Refining a minibinder against a fungal C2 domain protein

The target is a C2 domain-containing protein from Conidiobolus coronatus, possibly just one domain of it: MTKILVDVIAARNLKGEDGLLGKNDPYLQLKVGNMLTGQKHKTKTHKNVGSQVDFGESFEFDVHENDDLKVRLYDDDTIMDDKIGEAKIPLRGLFEHGQLQSWFPLGEGSKCNGEVLLNIHT

The starting design is a 64-residue minibinder: GSIEVAMSDYGIYVIDYDPPDGPPRVRFFGEDSEPPPDFSPSQRAAFLAALARFRAELRRRRAA

Modelled complex:
Amino acid sequence: MTKILVDVIAARNLKGEDGLLGKNDPYLQLKVGNMLTGQKHKTKTHKNVGSQVDFGESFEFDVHENDDLKVRLYDDDTIMDDKIGEAKIPLRGLFEHGQLQSWFPLGEGSKCNGEVLLNIHT
Amino acid sequence: GSIEVAMSDYGIYVIDYDPPDGPPRVRFFGEDSEPPPDFSPSQRAAFLAALARFRAELRRRRAA
């Protein structure tokens, strides 16, 4: 097990459901591991966001090199949250390179619904 | 070895830790994508293999 730090910096080019601009209340959920042993964090919800939001939060995970980091961007709703998009990021390369800072596309099926800027480091 | 190609449930990620002209970058490719022109033959082959597996997975999900 090795510790990594994930800096959740920002999101951009966010699309609402069916591509229309509307009020979004985004938060990012981050997970490593399975349901029994999994680690989960989520950012604060940001209210009334258009296509861009700054998060500015950091989370620590204990990981194995064969784990994936799973991120999901949700639109926070009082009844049921809608998933805007998601990414599954392999961590193997991080263990060789030490750090990865990039915009990560957030997919839903075969389409991209925005990007999240993460800095992932050991 | 400067790129990592990974098939996921959501698409194909290409993580380039060491691009020649900038910082590390991540690209996301859907079902109808083509390998980028900057790939070597082995990188192209790895990408196409990941894409074929992703397409097979999508067919299974659509049949459910």

The site includes two target strands, one carrying Glu86 to Pro90 and the other Leu100 to Pro105, with a helical stretch between them and a loop beyond. The binder meets it with three strands and their loops. Below, residues numbered above 64 belong to the target, and all others to the binder. Every structure and outcome here is computed, with none measured by experiment. Each design is made from, and compared with, the best so far, called the working design.

Q: Binder Val26, on the third strand, touches target Phe104 and Pro105, and its backbone hydrogen-bonds to Ser102. Would Val26Ala be a gain or a loss for binding?

A: A large predicted gain, and this becomes the working design. Alanine gives up only Pro105. Elsewhere, binder Met7 gains a backbone hydrogen bond to target Lys88, while Tyr10 loses its bond to Glu86. The smaller side chain probably lets the strands settle better.

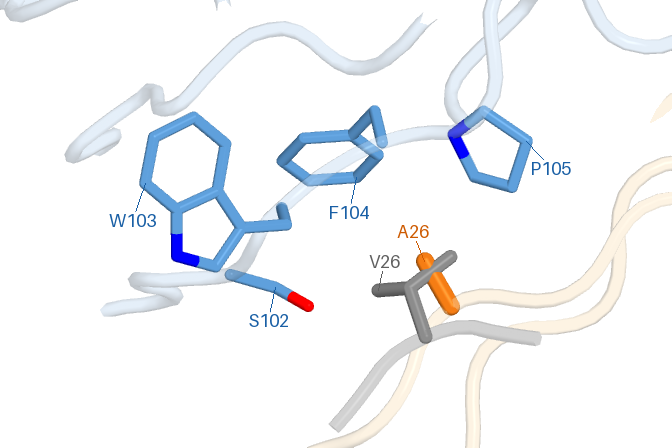
Val26Ala beside target Ser102, Phe104 and Pro105, with the old side chain gray, the new one orange and target residues blue. Only one of the repeated predictions is pictured each time, with dashes for its possible hydrogen bonds; the discussion ignores those that don't recur across predictions.

Q: Binder Tyr13, on the second strand, lies against Ala87, Lys88 and Pro105 and hydrogen-bonds to the target backbone. Loop residue Asp18 has no steady partner. Does Tyr13Leu/Asp18Asn make the binder less sticky?

A: Yes, less sticky in the prediction. Leu13 shifts to Ile89, Phe104 and Pro105, Asn18 grazes His97, and Met7 loses its bond to Lys88. Removing the aromatic ring may be responsible, though neither substitution is tested alone.

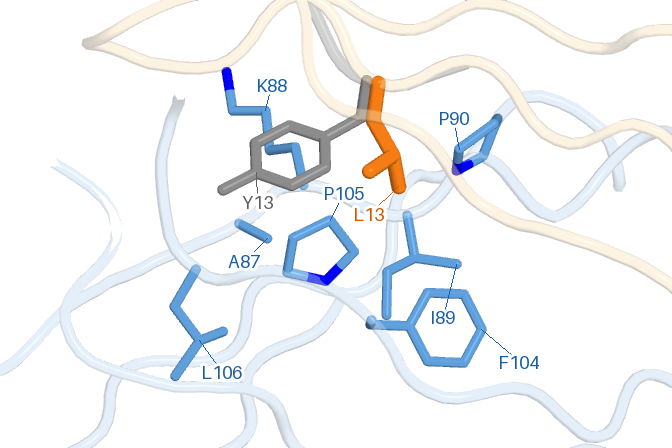
Tyr13Leu with target Ala87, Ile89, Phe104 and Pro105.

Q: Binder loop residue Tyr10 touches target Glu86, Glu108 and Gly109, while Ala26 rests on Phe104. Is Tyr10Glu/Ala26Tyr favourable or unfavourable?

A: Strongly unfavourable, by prediction, and no reliable bound arrangement emerges. An acid among acids and a bulky ring at position 26 are both plausible causes.

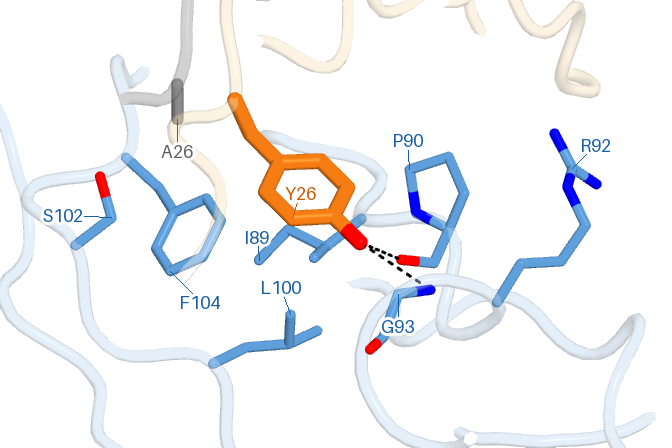
Ala26Tyr with target Leu100, Ser102 and Phe104.

Q: Tyr10Asp/Pro19Ala replaces that same tyrosine, plus a binder loop proline with no lasting target contact. Gain or loss?

A: A predicted loss. Ala19 still has no steady partner, while Asp10 sits near target Glu86, where the negative charges probably repel.

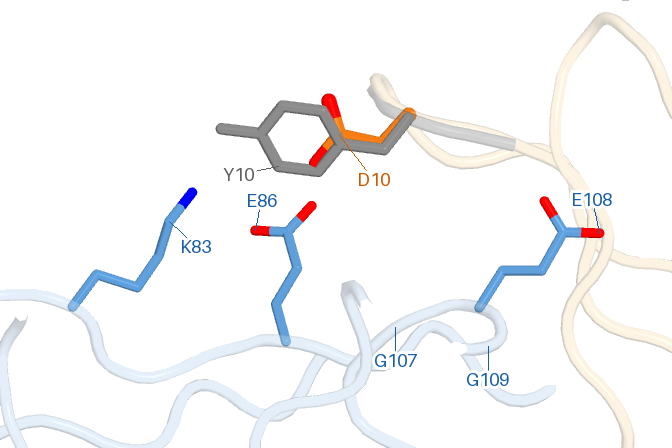
Tyr10Asp with target Glu86, Glu108 and Gly109.

Q: Binder Tyr13 covers target Ala87 and Lys88, and loop residue Pro24 leans on Leu100. Does Tyr13Asp/Pro24Val weaken binding?

A: Yes, predicted binding is far weaker, with no convincing placement. Burying a charge or giving up proline's rigidity could each be costly.

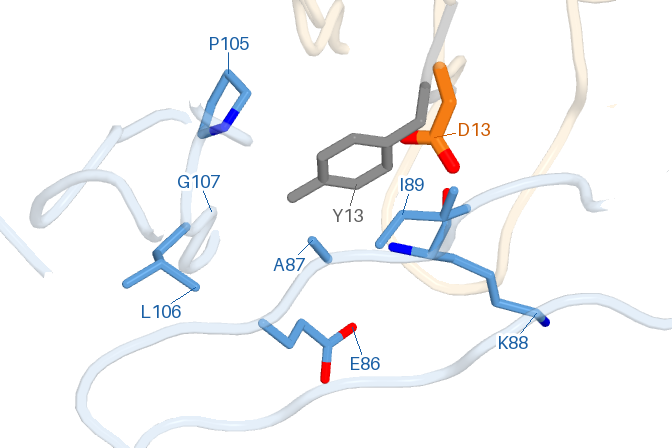
Tyr13Asp laid onto the earlier design's pose, near target Glu86, Ala87 and Lys88.

Q: Binder Glu4, on the first strand, touches target Pro90 and Gly93. Is Glu4Arg favourable or unfavourable?

A: Very unfavourable in the model. Arg4 keeps Pro90 and forms a salt bridge with target Glu96, so the contacts do not explain the drop.

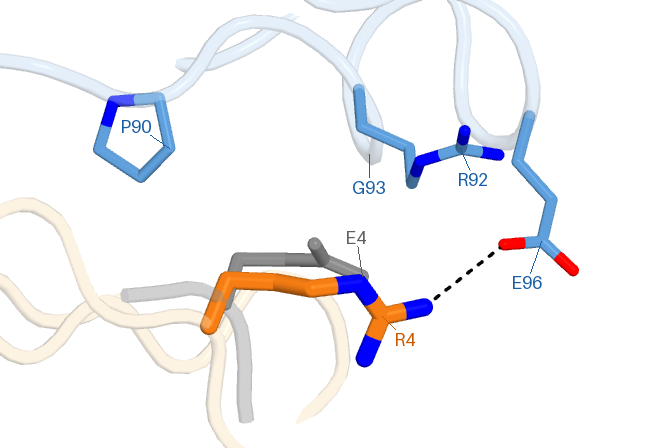
Glu4Arg with target Pro90, Arg92 and Glu96.

Q: Would Pro24Tyr, replacing the binder proline against target Leu100, be a gain or a loss?

A: A large predicted loss, leaving the binder's position uncertain. This loop seems to need proline's compact shape or its constrained backbone.

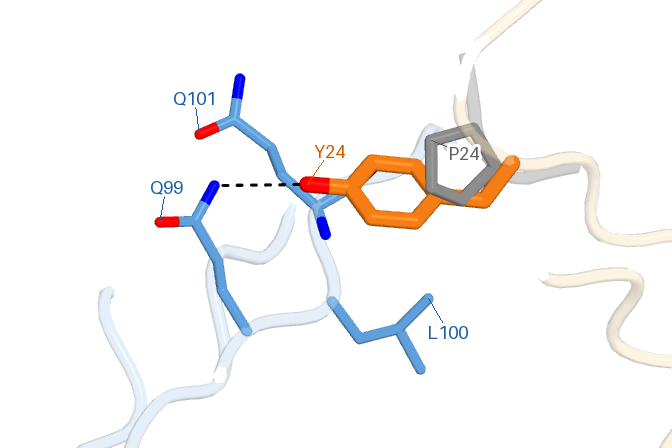
Pro24Tyr with target Gln99, Leu100 and Gln101.

Q: Binder Ala26 touches target Phe104 and bonds through its backbone to Ser102. Is the Ala26Met design less sticky?

A: Yes, far less, as computed. Methionine keeps those contacts and reaches Pro105, but binder Ile15 leaves Phe104, and Tyr13 loses its bonds to the Pro105 and Gly107 backbone. As with valine, extra bulk here probably unsettles the neighbours.

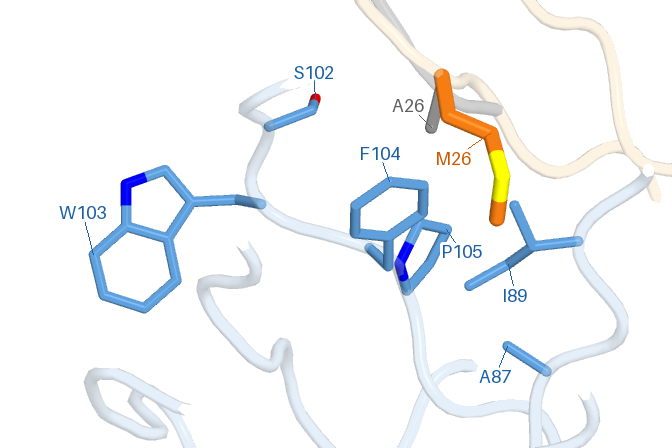
Ala26Met with target Ser102, Phe104 and Pro105.

Q: Binder Glu4 meets target Pro90 and Gly93, while Arg27, on the third strand, only brushes Pro105. Is Glu4Asp/Arg27Tyr favourable or unfavourable?

A: Favourable in the prediction, and both substitutions join the working design. Asp4 contacts Pro90 and Arg92 and hydrogen-bonds to the backbone of Arg92 and Gly93, while Tyr27 stays peripheral. A short acid suits the exposed backbone amides at the start of a helix, though either substitution could contribute.

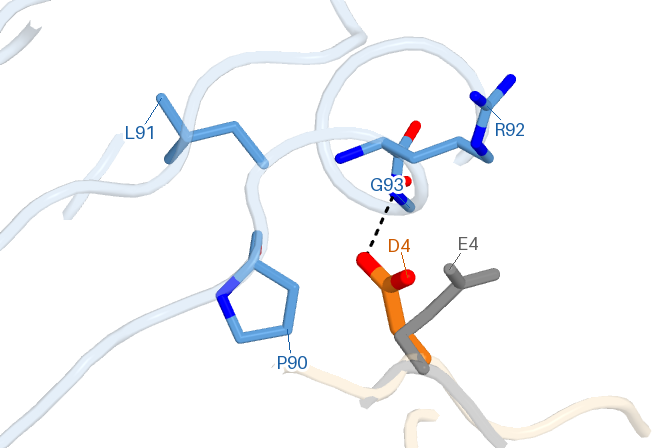
Glu4Asp with target Pro90, Arg92 and Gly93.

Q: On the binder's third strand, Arg25 skims target Ser102 and Tyr27 skims Pro105. Is Arg25Tyr/Tyr27Phe a gain or a loss?

A: A heavy predicted loss, without a dependable complex. Such light contacts do not account for it.

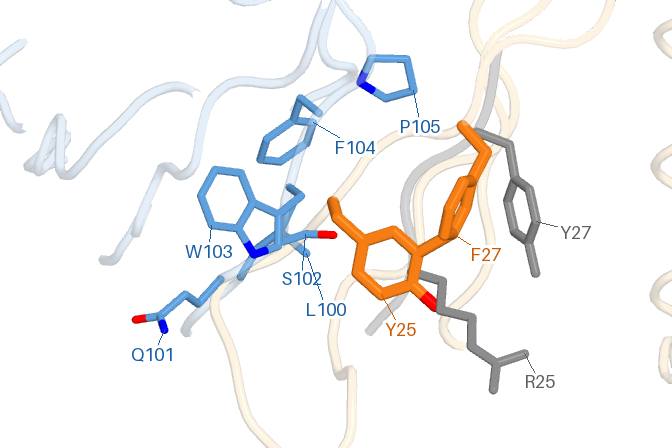
Arg25Tyr/Tyr27Phe laid onto the earlier design's pose, near target Ser102 and Pro105.

Q: Binder Asp4 bonds to the target helix, and Tyr13 bonds to the Glu86 backbone while covering Ala87 and Lys88. Does Asp4Lys/Tyr13Phe reduce stickiness?

A: Yes, sharply, according to the model, which finds no clear binding mode. Lysine cannot accept hydrogen bonds as aspartate does, and the result echoes Glu4Arg, but this pair alone cannot assign blame.

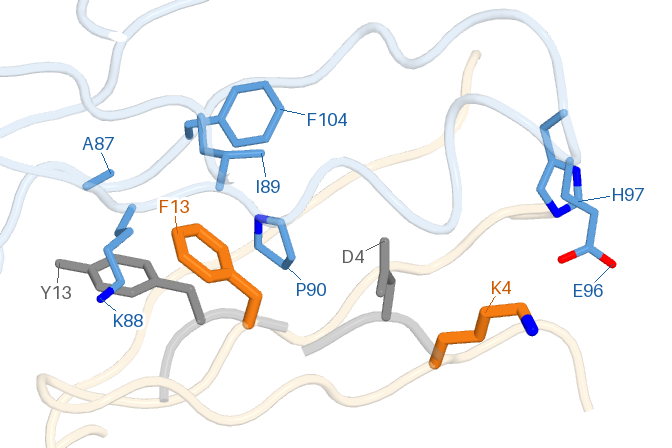
Asp4Lys/Tyr13Phe with target Ala87, Lys88, Pro90 and Glu96.

Q: The backbone of binder Met7, on the first strand, bonds to target Lys88. Ile15, on the second, nestles among Pro90, Leu100 and Phe104. Is Met7Gln/Ile15Trp favourable or unfavourable?

A: Highly unfavourable as modelled, with no settled fit. Tryptophan may overfill that hydrophobic patch, although glutamine could also matter.

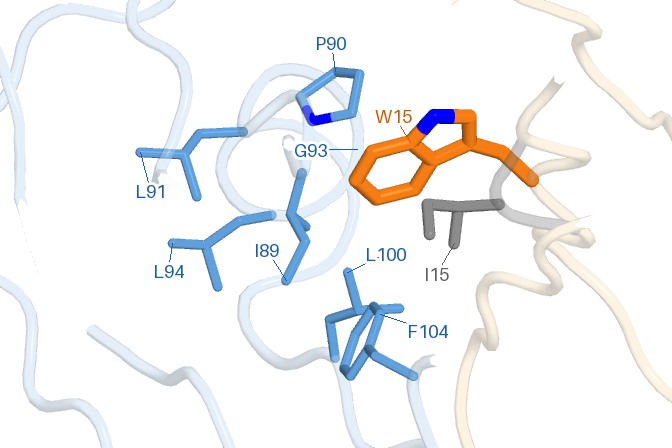
Ile15Trp with target Pro90, Leu100 and Phe104.

Q: Ala26Gly removes the binder methyl group that touches target Phe104. Gain or loss?

A: A large computed loss, and the binder cannot be placed reliably. Glycine probably sacrifices packing and loosens the strand, so there is a limit to shrinking this residue.

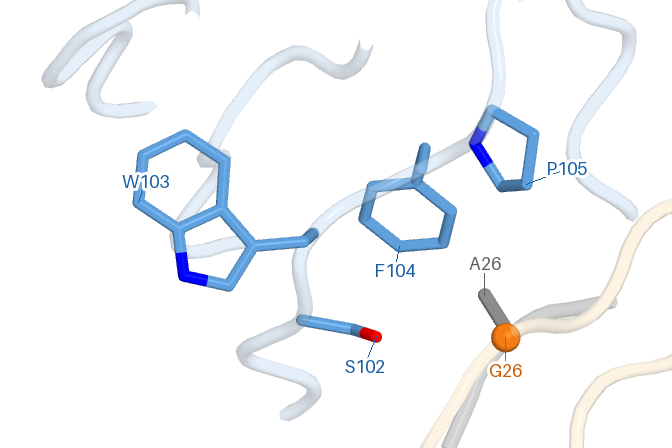
Ala26Gly with target Ser102 and Phe104.

Q: Binder Ala6, on the first strand, sits against target Lys88 and Pro90. Does Ala6Glu loosen the binder's hold?

A: Yes, greatly in the prediction, which yields no trustworthy complex. Despite the nearby lysine, there may be too little room for a long, charged side chain.

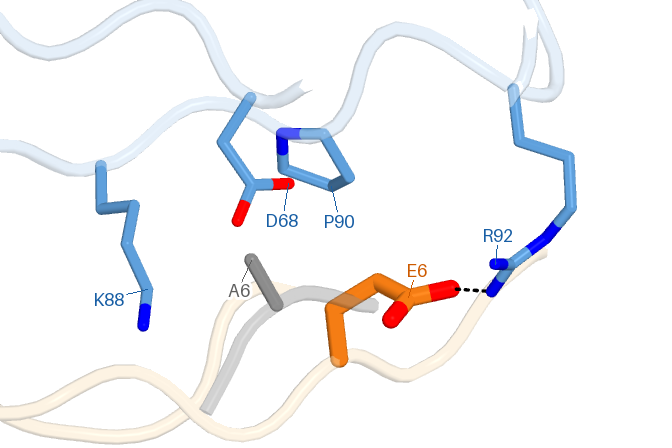
Ala6Glu with target Asp68, Lys88 and Pro90.

Q: Binder Met7 holds target Lys88 through its backbone, and Asp18 now grazes His97. Is Met7Trp/Asp18Gln favourable or unfavourable?

A: Predicted to be very unfavourable, with the bound geometry unresolved. The earlier contacts offer no clear reason.

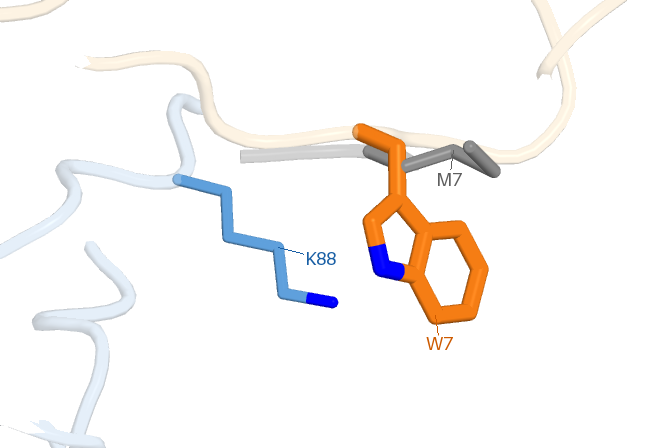
Met7Trp laid onto the earlier design's pose, beside target Lys88.

Q: Binder Ala6 touches target Lys88 and Pro90, while Pro24 touches Leu100 and now bonds through its backbone to Ser102. Would Ala6Arg/Pro24Val be a gain or a loss?

A: A steep predicted loss, with no well-defined complex. Crowding at position 6 or a reshaped loop could explain it, since both positions also suffer when changed alone.

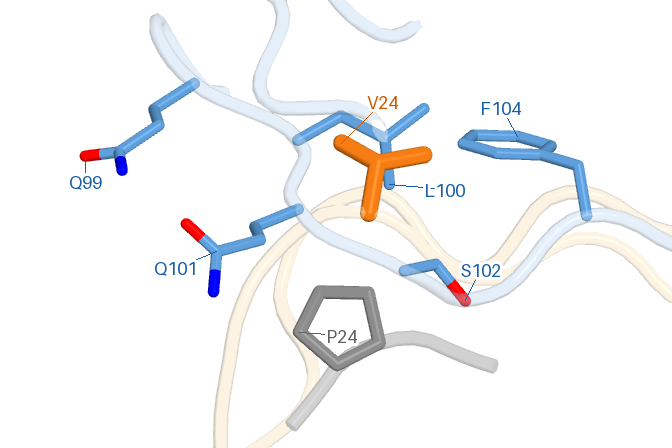
Pro24Val laid onto the earlier design's pose, near target Leu100 and Ser102.

Q: Binder loop residue Tyr17 lies against target Gly93, His97 and Leu100 and bonds to the Leu94 backbone, while Met7 bonds to Lys88. Is Met7Phe/Tyr17Lys less sticky?

A: Yes, much less by prediction, and no firm placement appears. Lysine probably cannot replace the ring against the helix, though position 7 may share the cost.

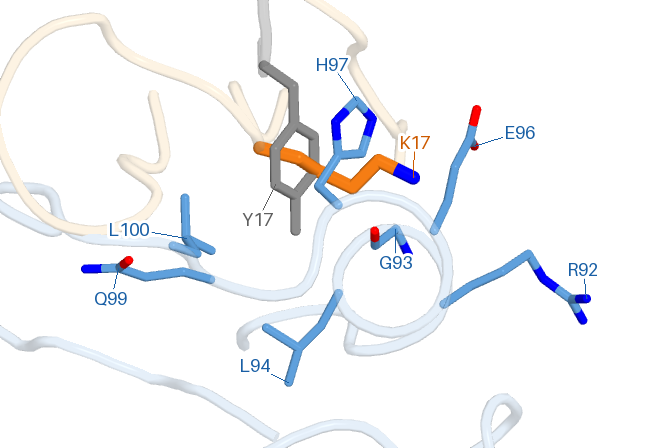
Tyr17Lys laid onto the earlier design's pose, near target Gly93, Leu94, His97 and Leu100.

Q: Binder Tyr13 touches target Ala87 and Lys88 and bonds to the Glu86 backbone. Loop residue Gly30 has no regular partner. Is Tyr13Phe/Gly30Thr favourable or unfavourable?

A: Favourable as computed, and both substitutions enter the working design. Phe13 lies across Glu86, Ala87 and Lys88, and Thr30 reaches target Ser110, although Asp4 loses its bond to Arg92. The credit cannot be divided, but the tyrosine hydroxyl looks dispensable here, which points to lysine as the problem in Asp4Lys/Tyr13Phe.

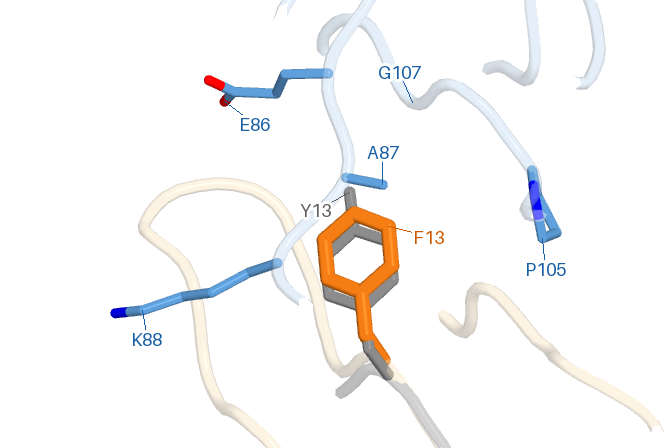
Tyr13Phe with target Glu86, Ala87 and Lys88.

Q: Binder Val5, on the first strand, hardly reaches target Pro90, and loop residue Asp38 makes no consistent contact. Is Val5Ile/Asp38Glu a gain or a loss?

A: Neither one. Predicted binding is about the same, so the working design stays. Both substitutions are conservative, and neither residue engages the target any further.

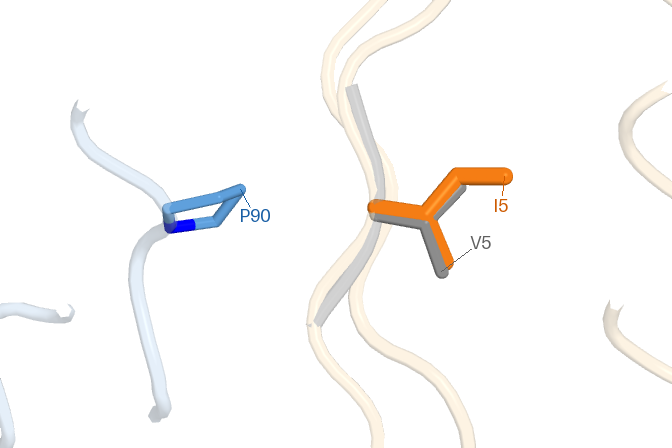
Val5Ile beside target Pro90.

The best design carries Glu4Asp/Tyr13Phe/Val26Ala/Arg27Tyr/Gly30Thr and is predicted to bind far better than the start, with a confidently modelled interface: GSIDVAMSDYGIFVIDYDPPDGPPRAYFFTEDSEPPPDFSPSQRAAFLAALARFRAELRRRRAA

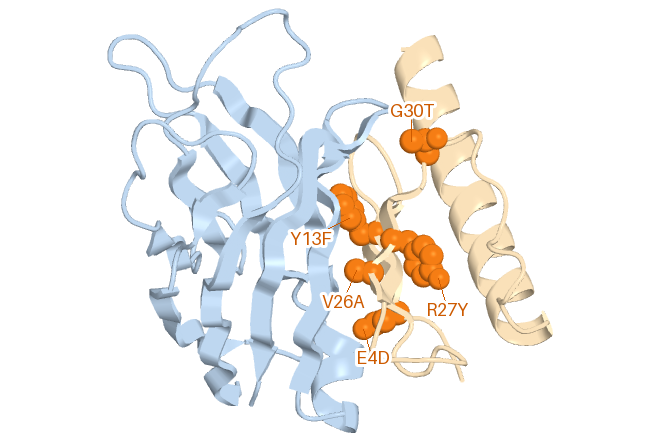
The final complex, with the target pale blue, the binder pale orange and side chains that differ from the start as orange spheres.

For this target, the predictions favour a binder whose backbone hydrogen-bonds to both target strands, at Lys88 from position 7 and at Ser102 from positions 24 and 26. Compact, nonpolar binder residues appear to support that fit: Ala6 against Pro90, Ile15 among Pro90, Leu100 and Phe104, Pro24 on Leu100, and especially Ala26 on Phe104. The favoured design also has aromatic rings at positions 10, 13 and 17 and a short acid at position 4, facing the start of the target helix. Tyr27 and Thr30 belong to it too, though like Asp4 and Phe13 they are supported only as members of pairs.

The predictions argue against anything larger or smaller than alanine at binder position 26, positive charge at 4, long charged side chains at 6, and replacing Pro24. Paired substitutions also suggest avoiding acids at position 10, near target Glu86, and taking care with Met7 and Arg25, whose side chains may matter more than their contacts show.